# Fitting a nanobody to a strand and helix surface of a SnoaL-like protein

An exposed β-strand offers backbone hydrogen bonds that almost any sequence could make, so a binder's side chains must hold the pairing in place while suiting the surface around it. On this target, a SnoaL-like domain-containing protein from Pelagibacterium, that surface mixed hydrophobic side chains with lysines and acidic residues.

Target sequence: MKTKITLSGECGNSPKNAFAEKVAVAVLTSDAEMLTQTLTGDCVVAFPDGREARGVEAALAAIAELGAAPEALTITHAITHGRVGAVNGTLVRAGKSVGFAFFLDFKNAKADSIAAIRLYRD

Starting nanobody (VHH): QVKLQQSGGGLVQPGGSLRLSCAASESFPIIESDGWYRQAPGNQRELVATIRGSGITNYADSVKGRFTISRDNAKNTVYLQMNNLEPGDTAVYYCNLFVWRTPRIYELYWGQGTQVTVSS

The predicted pose of the binder on its target:
């Protein structure tokens, strides 16, 4: 099975923007290694249906429940400012295109770990 | 079309060894990572091991010291050497591969799965 991932093309000069983009990709592809290295132990992940997962293990399980790996994933924008990041794009599952957005809270201004994720989806 | 062909699974007694193989149908100049995952019935798929294009490896705590991931670039193949197997290692094992096509586009591939069964 294959997922085609198209990045924004706008993150080359900003390591923080590139990091936010990679986190969004990791969530949507269930990249457990990336997420385990990135999420803080007390992280909170919030989903469009109102569920919240607290802690890395719960977050990984809930992220896995988002569904089958997409056929395609396109990041439109990935931006950061201070301790906040935002990423949006589209994904295709079962031939249906759906828009998404993430807001990310970094642990600190270095943007090397994620304390919170909030997912929005059409 | 890139395909990942898995092999090397099967039935083994506790304490035994197996080597899983995952051969890509094409070579790739830029590999982000290869990984091995496993899924037992009724459970979520869990990470077992990864190897970056750089050669850096990472392992789940439950398999450290028993399992070794490696890559043979000449054969486009990633391996999982599994030693001292336990009944809790029984699962379907999947390989995956992240590769870059351009600096902006990369692709994720999954293998078909290989059954590993550890029973007395």
């Amino acid at each position: 099975m294959k997922t085609k991932i198209t990045l924004s093309g706008e993150c080359g000069n900003s390591p923080k923007n590139a990091f936010a983009e990679k986190v969004a990709v990791a969530v949507l592809t269930s990249d457990a290694e990336m997420l385990t290295q990135t999420l803080t132990g007390d992280c909170v992940v919030a989903f469009p249906d109102g569920r919240e997962a607290r802690g890395v293990e719960a977050a990984l399980a809930a992220i896995a429940e988002l569904g089958a790996a997409p056929e395609a994933l396109t990041i439109t924008h990935a931006i950061t400012h201070g301790r906040v990041g935002a990423v949006n794009g589209t994904l295709v599952r079962a031939g249906k295109s759906v828009g998404f957005a993430f807001f990310l809270d970094f642990k600190n201004a270095k943007a090397d770990s994620i304390a919170a994720i909030r997912l929005y989806r059409d | 079309q890139v395909k990942l062909q898995q092999s090397g699974g099967g039935l083994v007694q506790p304490g035994g060894s197996l080597r899983l193989s995952c051969a890509a149908s094409e070579s790739f100049p830029i590999i982000e990572s290869d990984g091995w995952y496993r899924q037992a019935p009724g459970n979520q798929r869990e990470l077992v091991a990864t190897i970056r294009g750089s050669g850096i490896t990472n392992y789940a705590d439950s398999v450290k010291g028993r399992f070794t991931i490696s890559r043979d670039n000449a054969k486009n193949t990633v391996y999982l050497q599994m030693n001292n197997l336990e009944p809790g290692d029984t699962a379907v094992y999947y390989c995956n591969l992240f590769v870059w096509r351009t600096p902006r586009i990369y692709e994720l591939y999954w293998g078909q799965g290989t059954q590993v069964t550890v029973s007395s």

Residues are numbered sequentially along each chain, not by an antibody scheme. All structures were computed, and the effect of each substitution was judged from the modelled interface rather than measured.

At the start, the binder's CDR3 and the adjoining framework ran along the target's N-terminal segment, with R104, Y106, L108 and W110 pairing through their backbones with target L7, I5, T3 and M1. In CDR2, T50 and R52 met target E33 on a helix. Each trial was made from, and compared with, the best design so far, called the reference.

## CDR3 along the target's strand

Trial 1 changed Y to F at position 109 of CDR3, and computed binding stayed about the same. Both rings lay against target K2, so the tyrosine hydroxyl appeared to add little.

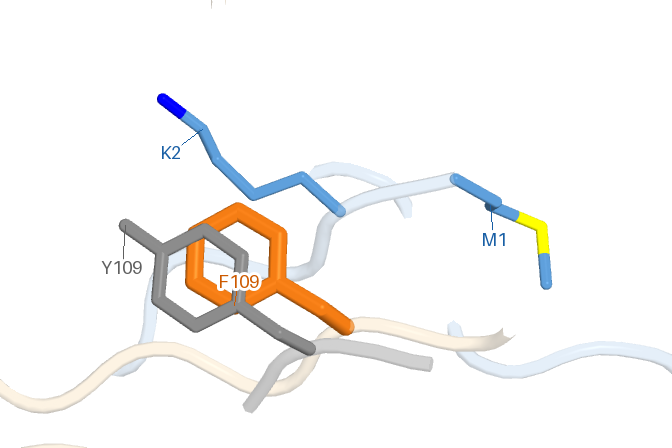
Y to F at position 109, with the old side chain in gray, the new one in orange and target M1 and K2 in blue. The close-ups each come from a single predicted structure, whose polar contacts are dashed; the text follows the consensus of the predictions, so the two can differ.

In trial 2, L to Y at position 108 was predicted to weaken binding greatly. The leucine had rested on target T29 while its backbone paired with T3. The variant could not be placed reliably on the target, perhaps because a large ring did not fit so close to the paired strands.

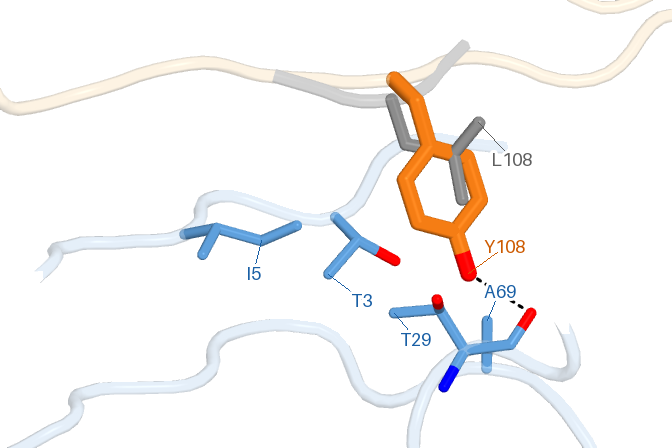
L to Y at position 108, near target T3, I5, T29 and A69.

Trial 3, Y to L at position 109, scored level with the reference. Leucine kept the contact with target K2, suggesting that an aliphatic side chain could cover the lysine's hydrocarbon stem as well as a ring did.

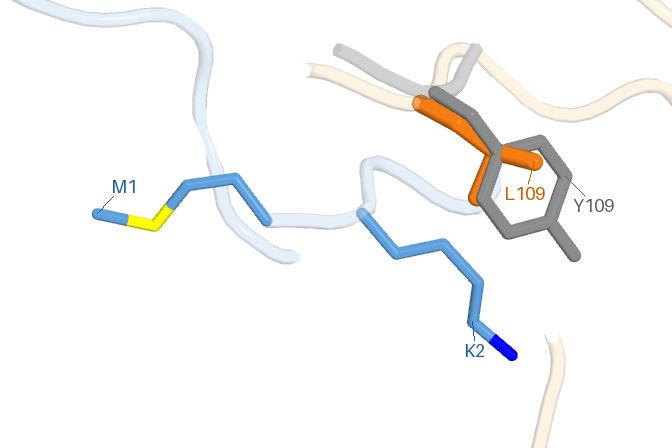
Y to L at position 109, beside target M1 and K2.

## CDR2 and the flanks of the paired strand

Trial 4 combined N to H at position 58 in CDR2 with Y to F at position 106 in CDR3, and predicted binding hardly moved. The asparagine had only grazed target E33 and Q37, whereas histidine settled against E33. F106 kept the backbone bond and packing with target I5 but exchanged L7 for V25. Binder T50 also lost its hydrogen bond to target E33, and I105 its contact with target T6. Gains and losses may have cancelled.

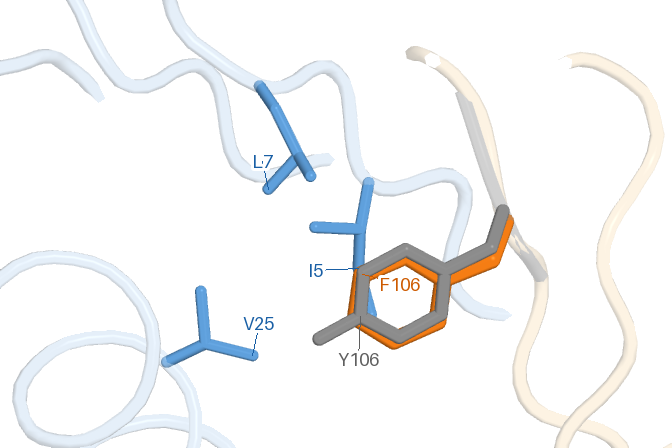
Y to F at position 106, with target I5, L7 and V25.

With R to G at position 104 of CDR3, in trial 5, computed binding went down sharply. The arginine had paired with target L7, made a further hydrogen bond to its backbone and lain against L7 and G9. No dependable binding mode emerged with glycine, which removed the side chain and probably loosened this end of the strand.

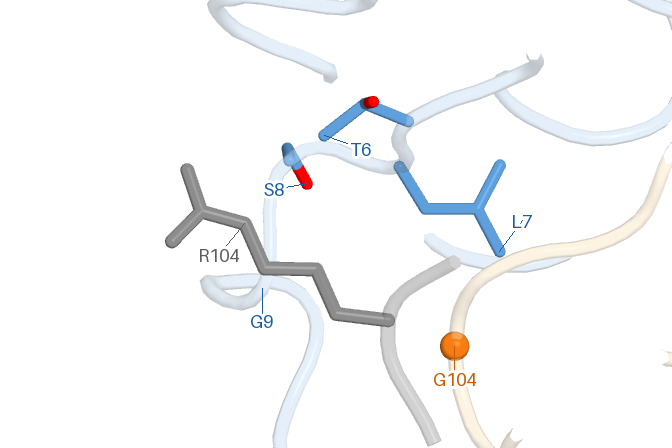
R to G at position 104, beside target T6, L7, S8 and G9.

Trial 6 changed Y to E at position 109 and scored far below the reference. A salt bridge to target K2 might have seemed likely, but the model no longer settled on a clear complex. Since phenylalanine and leucine had been tolerated, nonpolar contact with the lysine seemed more useful here than an opposite charge.

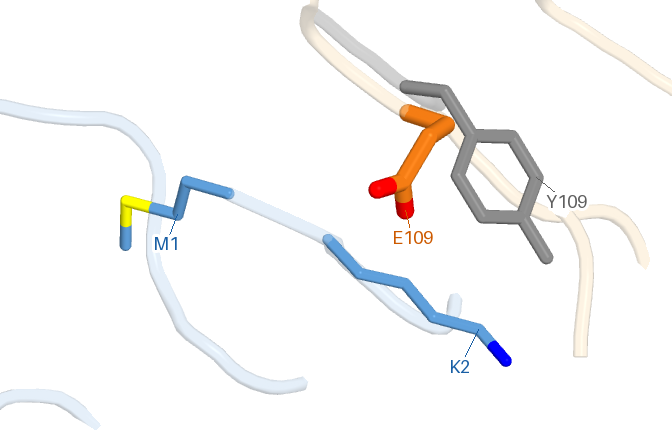
Y to E at position 109, with target M1 and K2.

The variant in trial 7, R to Y at position 104, was predicted to bind worse. Its placement was uncertain, so the contacts gave no direct explanation, although tyrosine may have been unable to replace the arginine's hold on target L7 in this design.

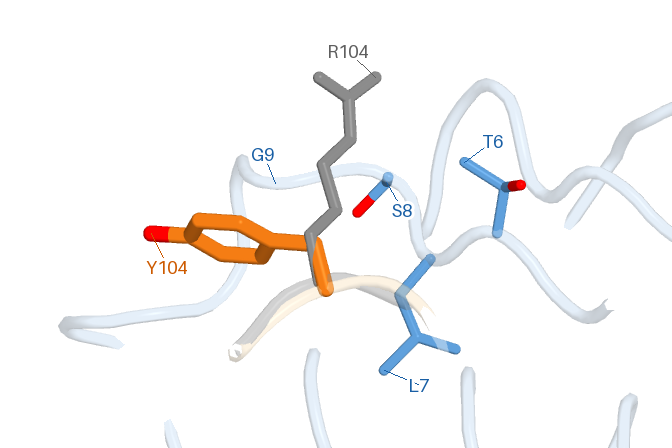
R to Y at position 104, near target T6, L7, S8 and G9.

Trial 8 changed N to F at position 58 and was predicted to improve binding. Where asparagine had scarcely reached the target helix, the ring lay against E33. A glutamate has methylene groups as well as a charge, and the phenylalanine plausibly covered them. This design became the reference.

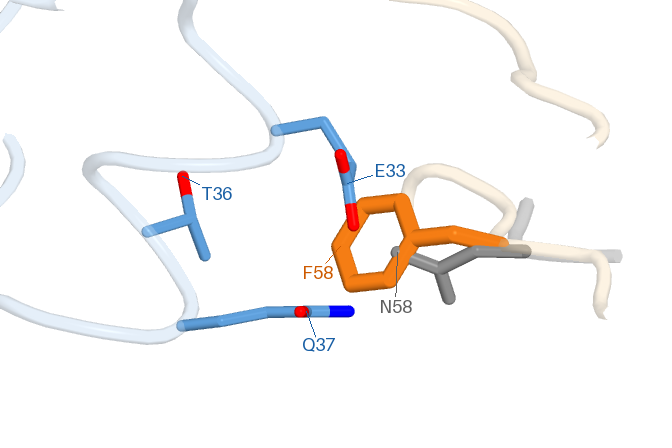
N to F at position 58, facing target E33, T36 and Q37.

Trial 9 paired R to L at position 104 with L to N at position 108, and computed binding fell steeply. The old residues had engaged target T6 and L7 at one end of the strand and T3 and T29 at the other, while the variant had no trustworthy placement. Losing the arginine's hydrogen bonding, putting a polar amide in a packing position, or both could have been responsible.

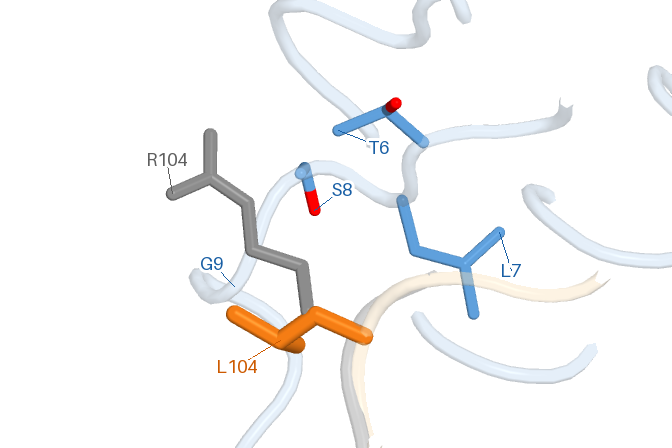
R to L at position 104, with target T6, L7, S8 and G9.

## Around the target's acidic residues

Trial 10 changed D to E at position 34 in CDR1 and F to R at position 98 in CDR3, and scored far above the reference. Neither residue at position 34 touched the target consistently. F98 had only brushed target I5, T29 and D31, but R98 formed a salt bridge with D31 and hydrogen bonds to the side chain and backbone of T29. Binder Y37 gained a hydrogen bond to the backbone of target S30, L108 gained packing on target T3, and Y106 lost it on target L7.

Arginine's match to this oxygen-rich patch was the likeliest explanation, though the two substitutions were not tested separately. Both were carried forward.

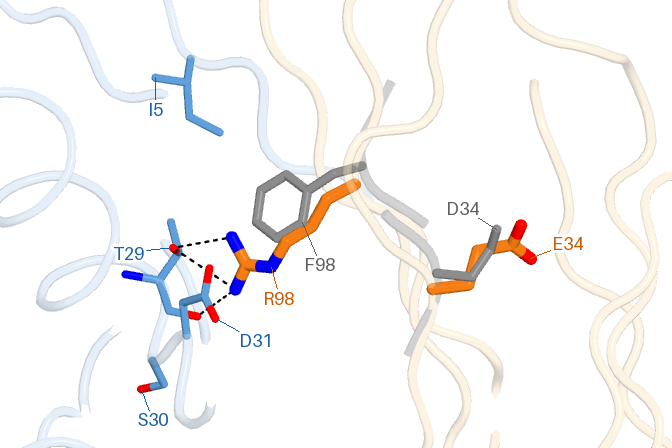
F to R at position 98 and D to E at position 34, with target I5, T29, S30 and D31.

In trial 11, F to D at position 58 was predicted to impair binding severely. A ring that by then lay against target E33 and T36 gave way to a negative charge close to E33. Lost packing and repulsion probably acted together.

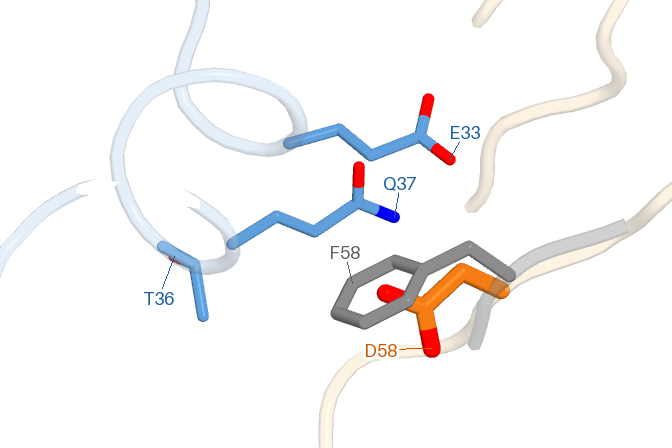
F to D at position 58, facing target E33, T36 and Q37.

Trial 12 combined R to F at position 98 with I to M at position 105 in CDR3, and the variant was predicted to bind far worse. The polar bonds to target T29 and D31 vanished, as did the one from binder Y37 to target S30. M105 touched target K4 but not T6, and packing shifted around binder R104 and Y106. Because binder E34 remained, the result supported a role for R98, but the methionine may have shared the blame.

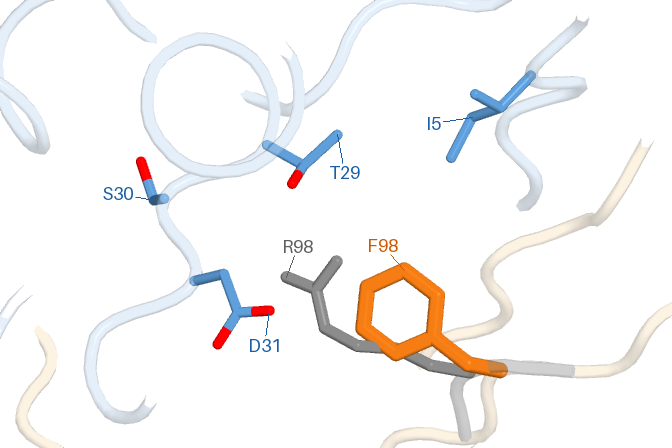
R to F at position 98, near target I5, T29, S30 and D31.

## The two faces of the CDR3 strand

Computed binding dropped a long way in trial 13, with Y to D at position 106. Aspartate kept the backbone bond and contact with target I5 but did not reach V25. Binder W100 lost its packing on target L7 and binder Y37 on target A32, although F58 gained target Q37. A short, charged side chain seemed ill suited to this hydrophobic patch.

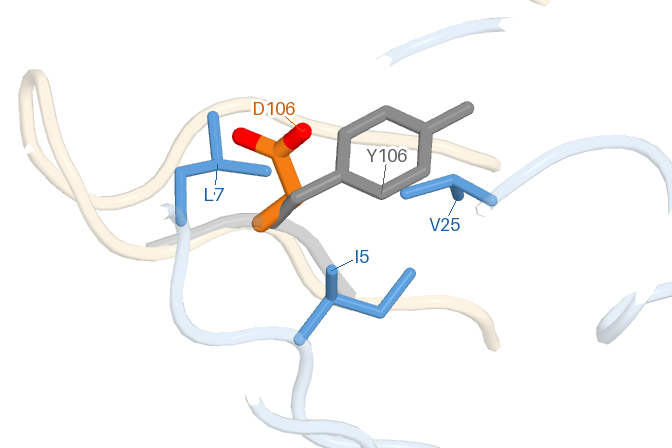
Y to D at position 106, with target I5, L7 and V25.

Trial 14, I to P at position 105, scored far below the reference. Isoleucine had lain across target K4 and T6, and the variant gave no reliable complex. Proline restricts the backbone and lacks an amide hydrogen, so it probably distorted the strand between two pairing residues.

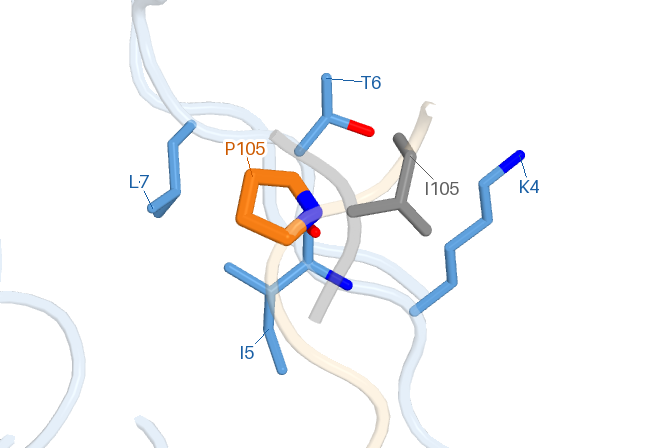
I to P at position 105, laid onto the earlier design's pose, with target K4, I5, T6 and L7.

Trial 15, L to V at position 108, was predicted to strengthen binding. Valine kept the backbone bond to target T3 and the contact with T29, while giving up packing on T3, so the contacts did not explain the gain. Its compact shape and preference for β-strands may have helped, consistent with the poor result for bulky tyrosine. V108 joined the reference.

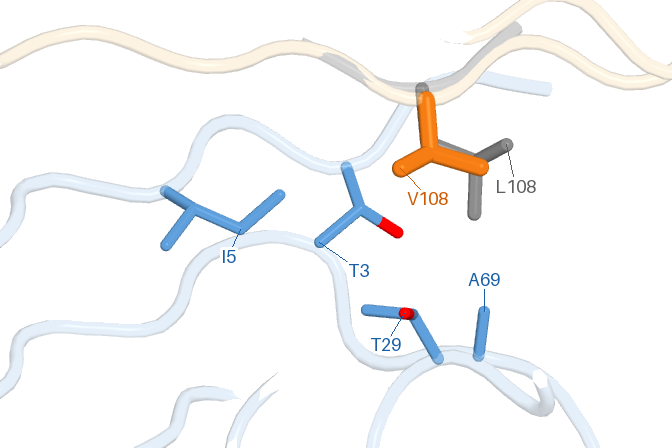
L to V at position 108, near target T3, I5, T29 and A69.

Trial 16 repeated R to Y at position 104, and this time predicted binding was essentially unchanged. Tyrosine kept the backbone pairing with target L7 and the contact with G9, without arginine's extra hydrogen bond or packing on L7. The substitutions adopted since trial 7 may have made the interface less dependent on this side chain. The reference kept R104.

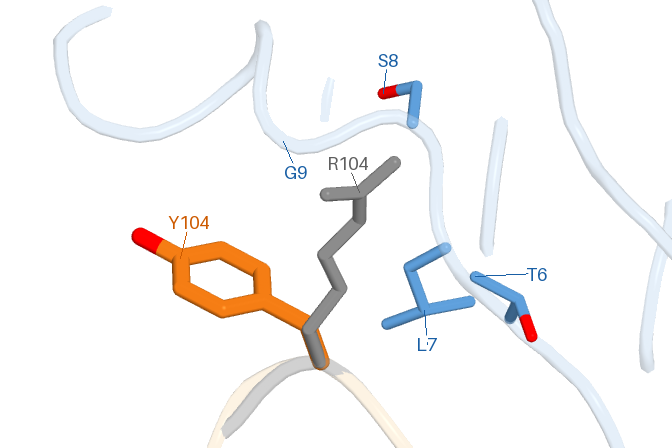
R to Y at position 104, beside target T6, L7, S8 and G9.

Trial 17 changed T to L at position 50 in CDR2 and I to F at position 105, and computed binding went down. L50 still touched target E33 but had no hydroxyl to bond with it, and F105 kept target T6 while losing K4. Binder E32 also came close to the like charge of target D31. Any of these could have contributed.

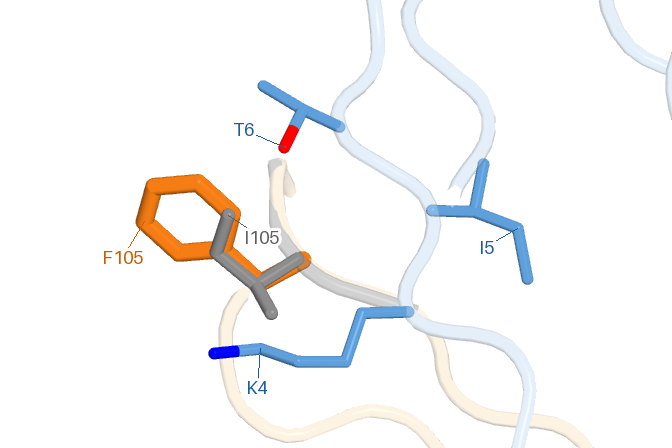
I to F at position 105, with target K4, I5 and T6.

Trial 18 joined Y to K at position 106 with Y to H at position 109, and the variant was predicted to bind much worse. K106 kept its backbone bond and packing with target I5 but lost V25, as aspartate had, while H109 still lay against target K2. A charge in the hydrophobic patch was a plausible cause, though the more polar histidine could not be excluded.

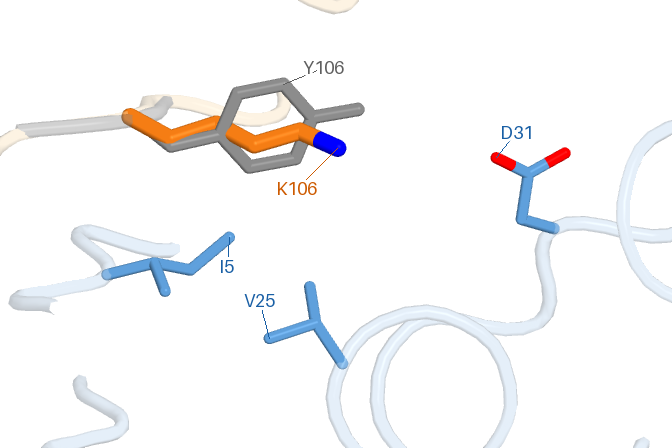
Y to K at position 106, near target I5, V25 and D31.

## The whole interface

The best design came from trial 15 and scored far above the starting nanobody. It carried D to E at position 34, N to F at position 58, F to R at position 98 and L to V at position 108, and its interface was predicted with confidence.

Final sequence: QVKLQQSGGGLVQPGGSLRLSCAASESFPIIESEGWYRQAPGNQRELVATIRGSGITFYADSVKGRFTISRDNAKNTVYLQMNNLEPGDTAVYYCNLRVWRTPRIYEVYWGQGTQVTVSS

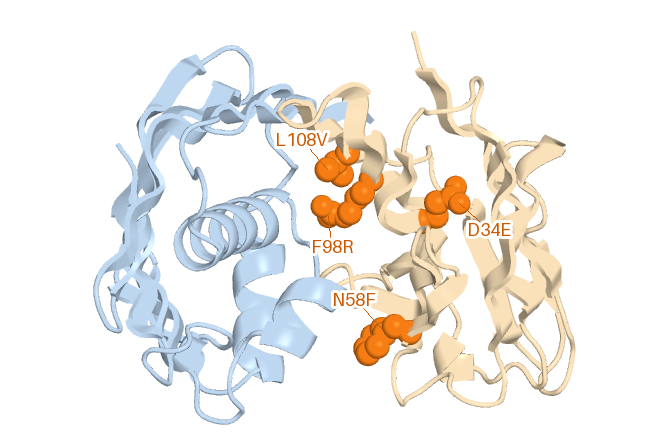
The final complex, with the target in pale blue, the binder in pale orange and the side chains that differ from the start as orange spheres.

The predictions favored a CDR3 strand paired with the target's N-terminal segment and supported by suitable side chains: isoleucine at binder position 105, an aromatic ring at 106 against target I5 and V25, a compact valine at 108, and a largely nonpolar residue at 109 against target K2. Arginine was the safest choice at 104, where tolerance of tyrosine depended on the rest of the design. At the acidic patch, they favored arginine at 98 facing target T29 and D31, adopted together with binder E34, and phenylalanine at 58 on target E33, with binder T50 and R52 supplying polar bonds.

They disfavored glycine at 104, proline at 105, a bulky ring at 108, charge at 106, and acidic residues at 58 or 109.